# Fitting a helical minibinder to an NlpC/P60 domain

A surface that mixes flexible, positively charged side chains with small nonpolar patches and exposed backbone poses an awkward problem: a binder must cover the nonpolar parts without stranding polar groups away from water. The target here, an NlpC/P60 domain-containing protein from Moraxellaceae, presented such a surface to an 88-residue minibinder.

Target sequence: MWDAIKYDADKYCCEHFLIDAYKHYTGIDISNKLLTSGFFSASNLRQFVPVIEPSQHTIVLFRDKGKAHVGLWIDGRVLHLEPQGVVWQPLDYIKRDFDRVVFYELSE

Starting binder: MLTLKELFEIVKRELRKALKEVASSDLPEEVKEKKLKEIVVHATYTEEELFDIIDAYDNGDISDEEAREKVREAMKEYRNELESVINQ

Predicted complex (target, then binder):
């Protein structure tokens, strides 16, 4: 399904893939909420609600000093874009590279 | 300047105090659940704000003094938000 997706550090990263995947699965375009002043800013993230447990289509934010990464919760795993391509991986595999993981859902 | 890890420990310590205070109250269980969720939301948002402050400090966008003041203000607001939720 995502075989044609290519990582490009300047043009198409994990946040762009999240927006496209989110639209594919939910029909909702969240680009206006995330790309206006920096995807990982606290002000952008306040447009979403943190939740304790992920469910289908939950946004998963990974953060560490000077880096951030994002994916989409699909069927118990995280669908996300890495430099080698789109992967669908268990949360535990990804989170060991980051200090913090937060689950976000779109607020009404 | 405290590290982000040290700041998160302070956030979590204040969170645990607030959760214990709500859990030990005589409030109805439904009210307790609502308060617990609100407290966790405030902690999560505060941690995001601390990330922004520390990233700005590490990037040289703000001075050590500016970063310390922003952290103090963020933590003060966090404590006030928790107290407000508890006392409602």
């Amino acid at each position: 399904m995502w075989d044609a997706i290519k990582y490009d550090a300047d043009k198409y990263c994990c946040e762009h893939f999240l927006i496209d995947a989110y639209k594919h699965y939910t029909g909702i375009d969240i680009s206006n909420k995330l790309l206006t002043s920096g995807f990982f800013s606290a002000s952008n993230l306040r447009q979403f609600v943190p939740v304790i447990e992920p469910s289908q289509h939950t946004i998963v934010l990974f953060r560490d000093k000077g880096k951030a990464h994002v994916g989409l919760w699909i069927d118990g795993r995280v669908l996300h874009l890495e430099p080698q391509g789109v992967v669908w991986q268990p949360l535990d595999y990804i989170k060991r590279d980051f200090d913090r993981v937060v689950f976000y859902e779109l607020s009404e | 300047m405290l590290t982000l890890k040290e700041l998160f420990e302070i956030v979590k310590r204040e969170l645990r105090k607030a959760l214990k205070e709500v859990a030990s109250s005589d409030l109805p269980e439904e009210v307790k659940e609502k308060k617990l969720k609100e407290i966790v939301v405030h902690a999560t948002y505060t941690e995001e704000e601390l990330f922004d402050i520390i990233d700005a400090y590490d990037n040289g966008d703000i001075s050590d003094e500016e970063a310390r003041e922003k952290v103090r203000e963020a933590m003060k607001e966090y404590r006030n938000e928790l107290e407000s939720v508890i006392n409602q």

All structures and binding changes were computed rather than measured, and reflect how each variant's interface was predicted to fit. Each candidate was made from the parent, meaning the best design up to that point, and a swap was carried forward only where noted.

The starting binder lay against the target mainly through its second helix. Its Val41, Thr44 and Tyr45 gathered around target Pro50, while its Glu47, Glu48, Phe51, Asp52 and Asp55 faced the region of target Arg63 and Arg100.

## Beside the target's arginines

F51N produced essentially unaltered predicted binding. Binder Phe51 had rested against target Arg63, Asp64 and Arg100, whereas asparagine only grazed Arg63. The salt bridges from binder Asp52 and Asp55 to Arg63 also went, as did a backbone hydrogen bond between binder Thr44 and Arg100. Apparently none of these was essential.

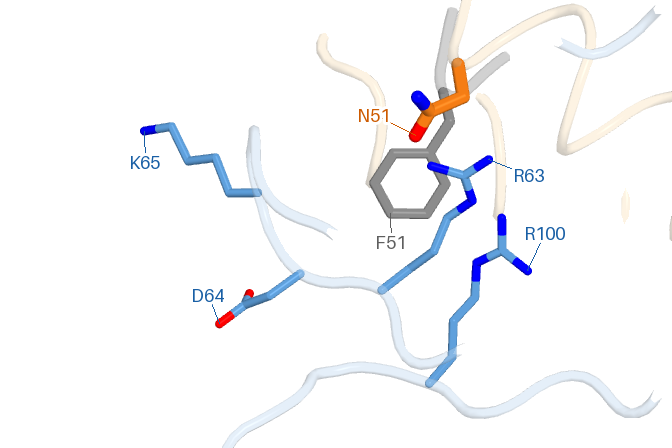
F51N, with the old side chain in gray, the new one in orange, and target Arg63, Asp64, Lys65 and Arg100 in blue. Each close-up shows one of several predicted models, with close polar atoms joined by dashes; the description keeps to bonds found in a majority of the models.

The binder bearing E47N fell far short of the parent in predicted binding. Its Glu47 had formed a salt bridge with target Arg100, and with the shorter, neutral amide it could not be placed reliably. The charge pair may have helped fix the helix in position.

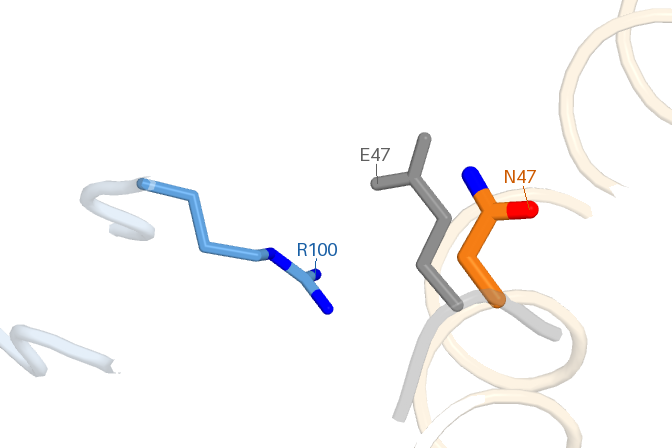
E47N beside target Arg100.

Once E47M was made, the binder was expected to grip far more loosely than the parent. Methionine has comparable reach to glutamate but no charge to offer target Arg100, and again no dependable complex emerged. Length alone seemed insufficient.

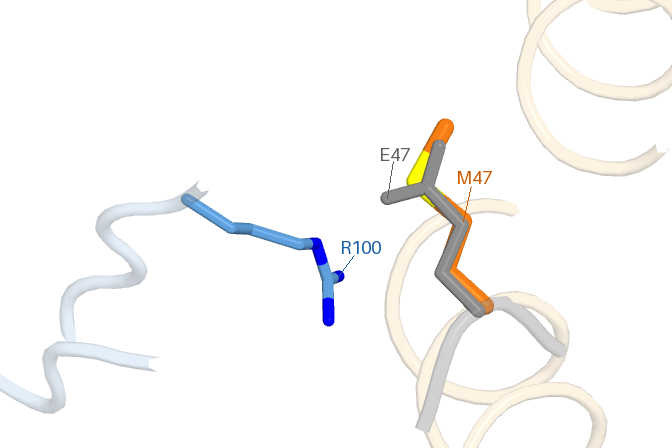
E47M beside target Arg100.

## Around the target's Pro50 loop

No appreciable effect on affinity was expected from V41H. Histidine kept the valine's contact with target Pro50 and added a hydrogen bond to its backbone, while binder Glu47 and Glu49 settled against target Arg100 and Ala42, respectively. Perhaps the new bond merely repaid the cost of displacing water.

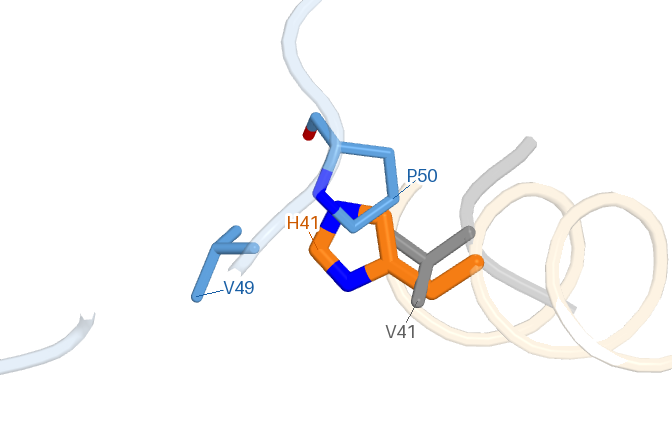
V41H with target Val49 and Pro50.

In modelled binding, the Y45V variant was severely impaired. Binder Tyr45 had lain against target Arg46 and Pro50 and hydrogen-bonded to the backbone of target Phe48; with valine, the binding mode became uncertain. Ring and hydroxyl were removed together, so their contributions could not be separated.

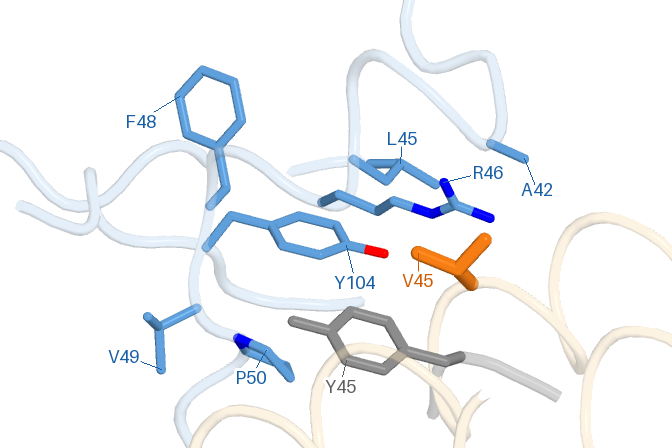
Y45V among target residues including Arg46, Phe48 and Pro50.

## The basic patch and its rim

E47Y produced much weaker predicted binding. An aromatic ring can stack on arginine, but giving up the salt bridge to target Arg100 left no credible arrangement. With amide, thioether and phenol all faring badly, negative charge looked like the important property.

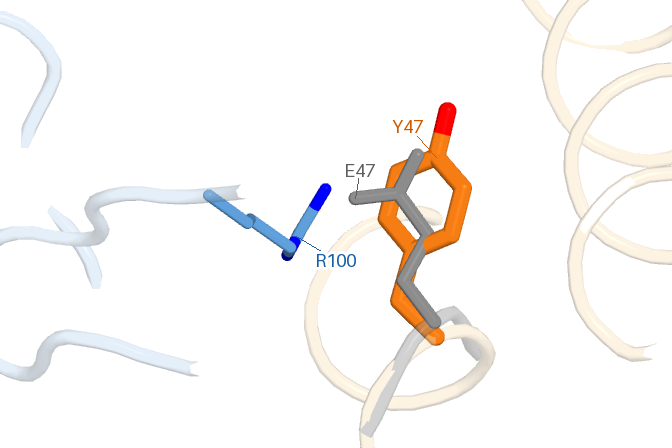
E47Y beside target Arg100.

The candidate bearing D52W greatly underperformed the parent in the prediction. Binder Asp52 had hydrogen-bonded to the backbone of target Ala42 and paired with target Arg63. Tryptophan gave no settled placement, plausibly because it is bulky and cannot accept hydrogen bonds as a carboxylate does.

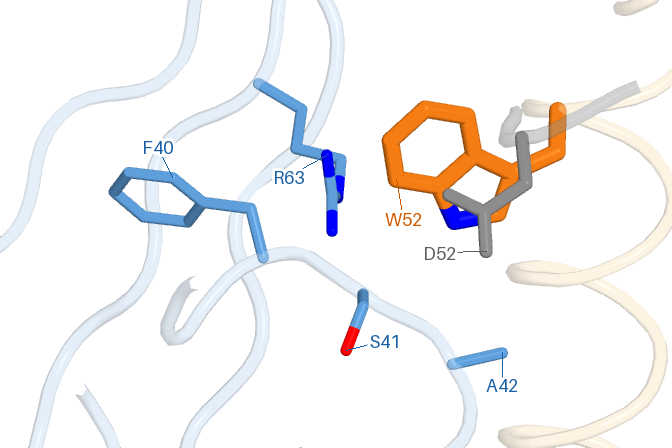
D52W with target Phe40, Ser41, Ala42 and Arg63.

With F51Y in place, the binder was predicted to grip more tightly than the parent. The ring still lay against target Arg63, Asp64 and Arg100, but now also hydrogen-bonded to target Asp99 and the backbone of Asp64 and Lys65. The added hydroxyl probably helped by engaging this polar rim while preserving the packing.

Elsewhere, binder Glu47 and Asp58 gained packing against target Arg100 and Lys65, respectively, while binder Thr44 lost its backbone bond to Arg100 and binder Glu48 left target Ala42. This candidate became the parent.

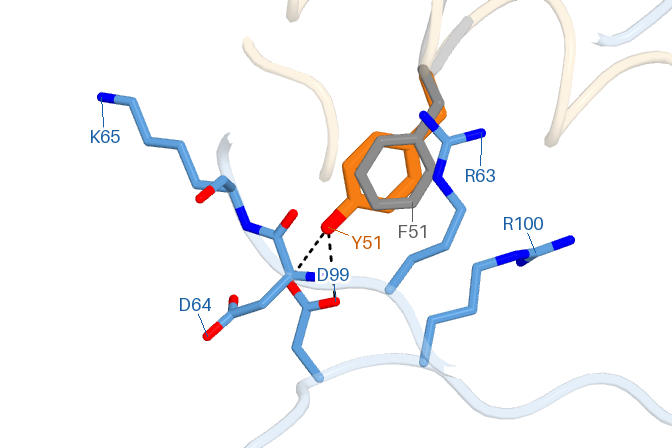
F51Y with target Arg63, Asp64, Lys65, Asp99 and Arg100.

## The middle of the interface

The computed effect of T44K on affinity was detrimental. Lysine touched target Pro50 as threonine had, but brought a positive charge close to target Arg100, making repulsion a likely cause. Binder Glu48 also lost its hydrogen bond to target Tyr104, and binder Asp58 its salt bridge to target Lys65, although binder Phe8 gained contact with Arg100.

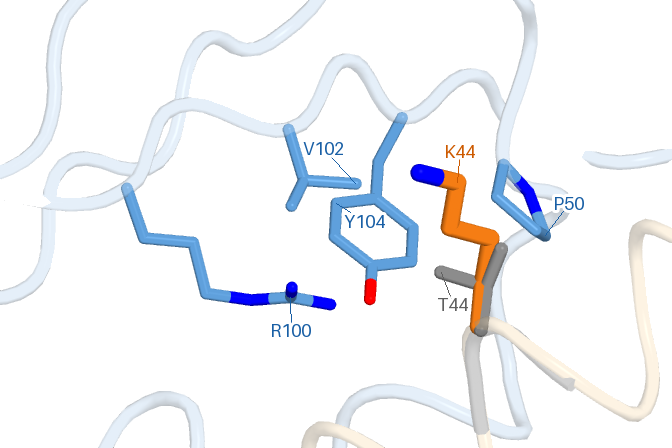
T44K with target Pro50, Arg100, Val102 and Tyr104.

In predicted binding, the E48A variant was improved. Binder Glu48 had looked well accommodated, touching target Leu45, bridging to Arg63 and Arg100, and hydrogen-bonding to Tyr104. Alanine simply sat against target Ala42. Binder Phe8 and Asp52 gained packing on target Arg100 and Ser41, respectively, while binder Glu47 and Tyr51 gave up some contacts.

The contacts alone did not explain the gain, though burying a carboxylate here may have cost more than its partners returned. E48A joined F51Y in the parent.

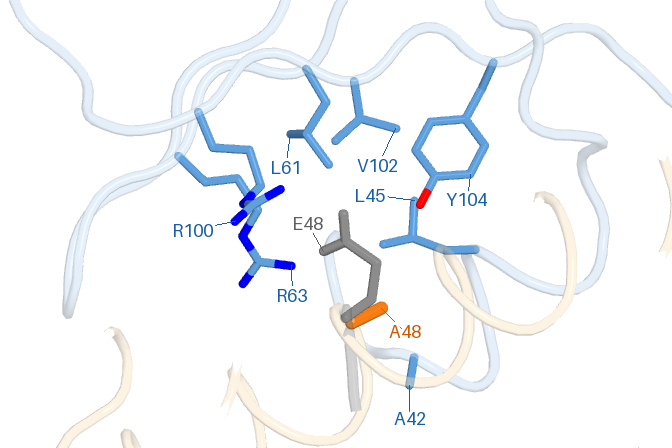
E48A among target residues including Ala42, Leu45, Arg63, Arg100 and Tyr104.

A48D produced weaker modelled binding. Aspartate traded the contact with target Ala42 for glutamate-like interactions with target Leu45, Arg100 and Tyr104, and binder Thr44 and Tyr51 recovered contacts too. A richer network again fared worse, consistent with a penalty for stripping water from an acid at this position.

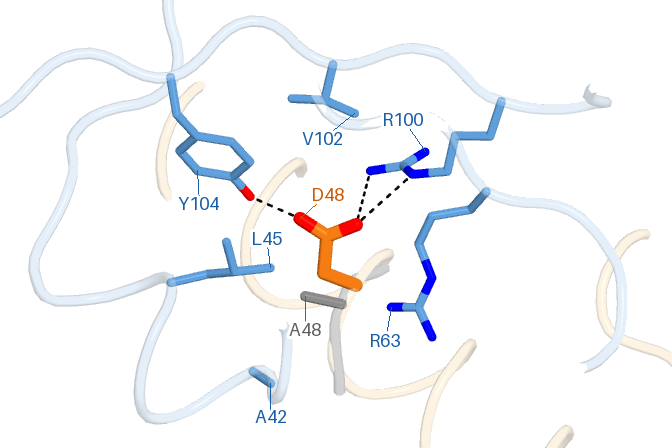
A48D among target residues including Ala42, Leu45, Arg100 and Tyr104.

## Against target Ser41 and Ala42

The binder bearing D52L was predicted to perform far below the parent. Its Asp52 had been nestling against target Ser41 and Ala42, still bonded to the latter's backbone, though no longer paired with target Arg63. Leucine is similarly branched but cannot make that hydrogen bond, which may be why no reliable complex was found.

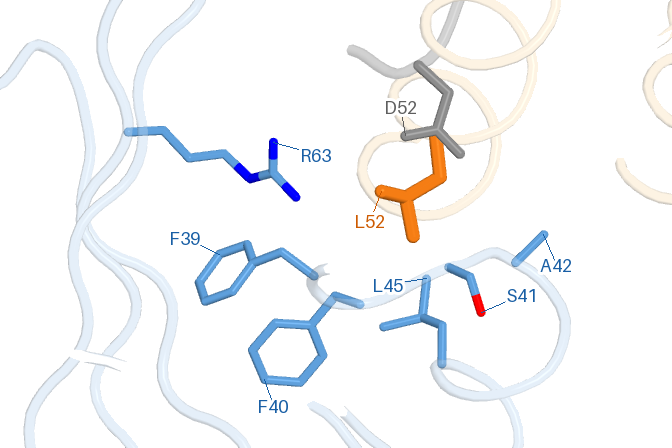
D52L among target residues including Phe40, Ser41 and Ala42.

Once A48V was made, the expected grip was far looser than the parent's. Alanine had fitted against target Ala42, whereas valine left the binder's position in doubt. Being nonpolar was evidently not enough: the branched side chain may have crowded the interface or suited the helix less well.

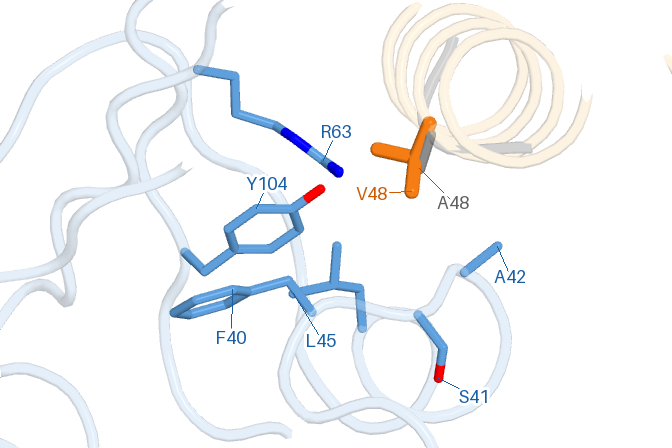
A48V laid onto the parent's pose, with target residues including Ala42, Leu45 and Tyr104.

The predicted effect of D52S on affinity was strongly detrimental, and the complex could not be modelled with confidence. Serine is small and polar, but may lack the reach or charge to hold the backbone of target Ala42 as aspartate did. Bulk alone therefore could not account for the losses at this position.

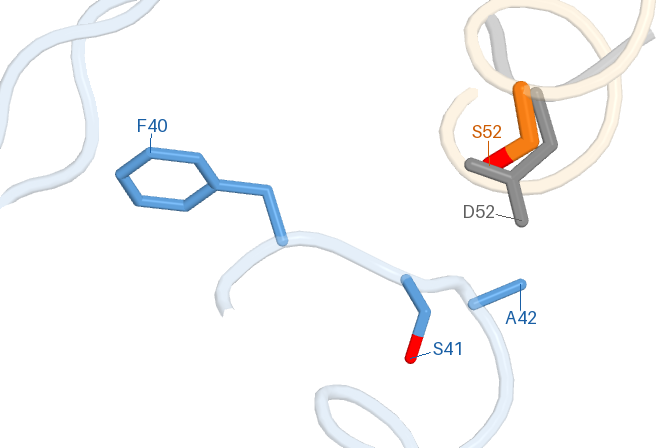
D52S with target Phe40, Ser41 and Ala42.

## The flanks of the site

In computed binding, the F8Y variant was badly impaired. This residue on the binder's first helix leaned on target Arg100 with either ring, and binder Tyr51 even gained hydrogen bonds to the backbone of target Asp64 and Lys67. The contacts offered no explanation for the loss.

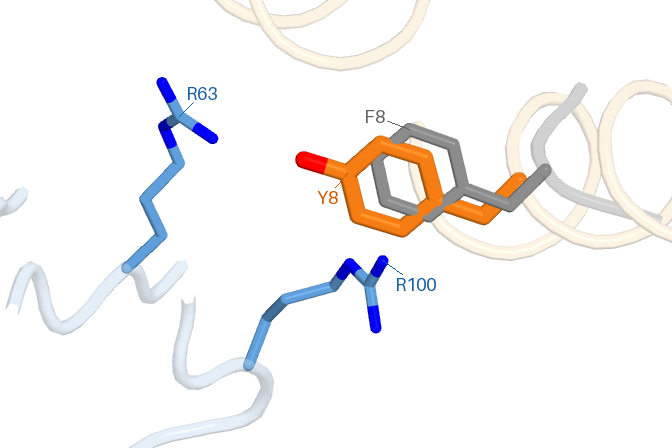
F8Y with target Arg63 and Arg100.

V41W produced far weaker predicted binding. Valine had sat against target Pro50, but tryptophan yielded no trustworthy placement. Since histidine had been tolerated in an earlier parent, the larger indole probably exceeded the available room.

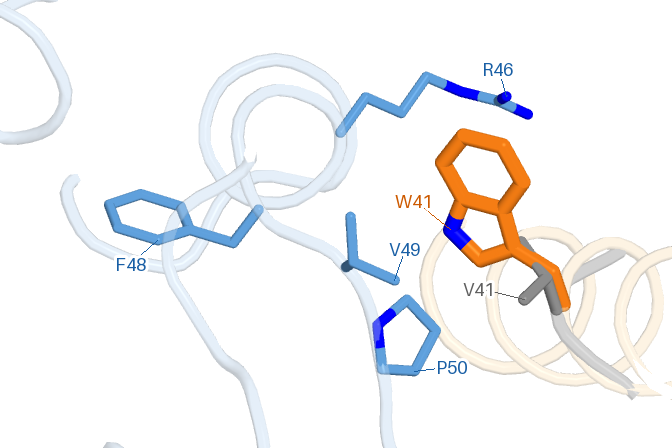
V41W laid onto the parent's pose, with target Arg46, Phe48, Val49 and Pro50.

The binder bearing V40Y outperformed the parent in predicted binding. Its Val40 had only brushed target Ile52, whereas tyrosine spread across target Pro50, Val51 and Ile52. The longer side chain seemed to cover a nonpolar patch that valine could scarcely reach, and the swap was kept.

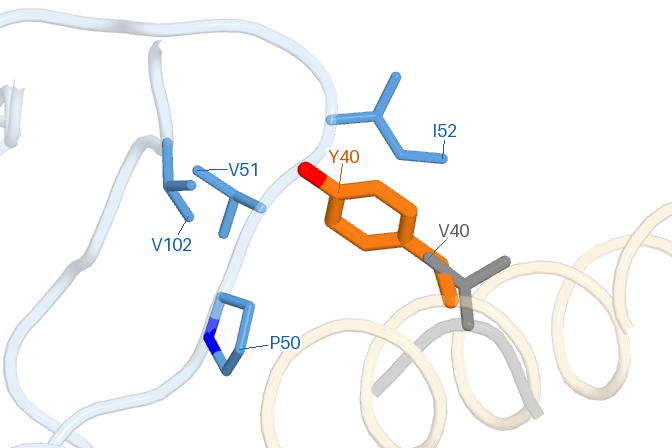
V40Y with target Pro50, Val51, Ile52 and Val102.

## The interface as a whole

The best design overall carried V40Y/E48A/F51Y. It was predicted to bind far better than the starting design, with a confidently modelled interface.

Final binder: MLTLKELFEIVKRELRKALKEVASSDLPEEVKEKKLKEIYVHATYTEAELYDIIDAYDNGDISDEEAREKVREAMKEYRNELESVINQ

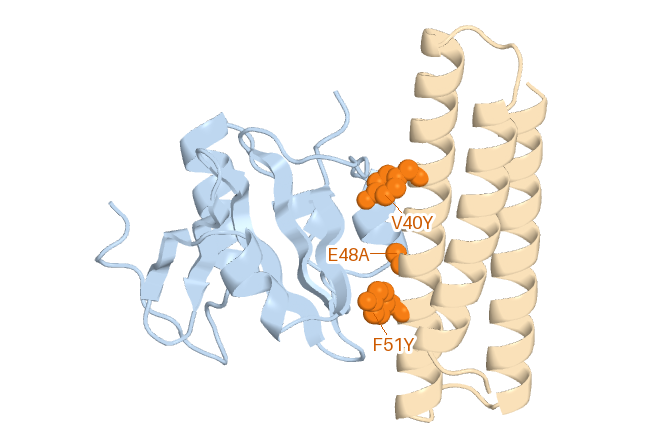
The final complex, with the target in pale blue, the binder in pale orange and the V40Y/E48A/F51Y side chains as orange spheres.

For this target, the predictions favored a helix that covered the target's Pro50 loop, with tyrosines at binder positions 40 and 45, a modestly sized residue at 41 and threonine at 44. They favored alanine at binder position 48, flanked by Glu47 to pair with target Arg100 and Asp52 to meet the backbone of target Ala42. Tyrosine did best at binder position 51, although in the final model it rested on target Arg63 without its earlier hydrogen bonds. At binder position 8, phenylalanine was preferred to tyrosine.

The binder changes that the predictions argued against were removing the acids at 47 or 52, shrinking Tyr45, putting positive charge at 44, overfilling 41, and placing an acid or valine at 48. Even on this basic surface, a carboxylate appeared to help only in particular places, and extra contacts did not reliably mean tighter predicted binding.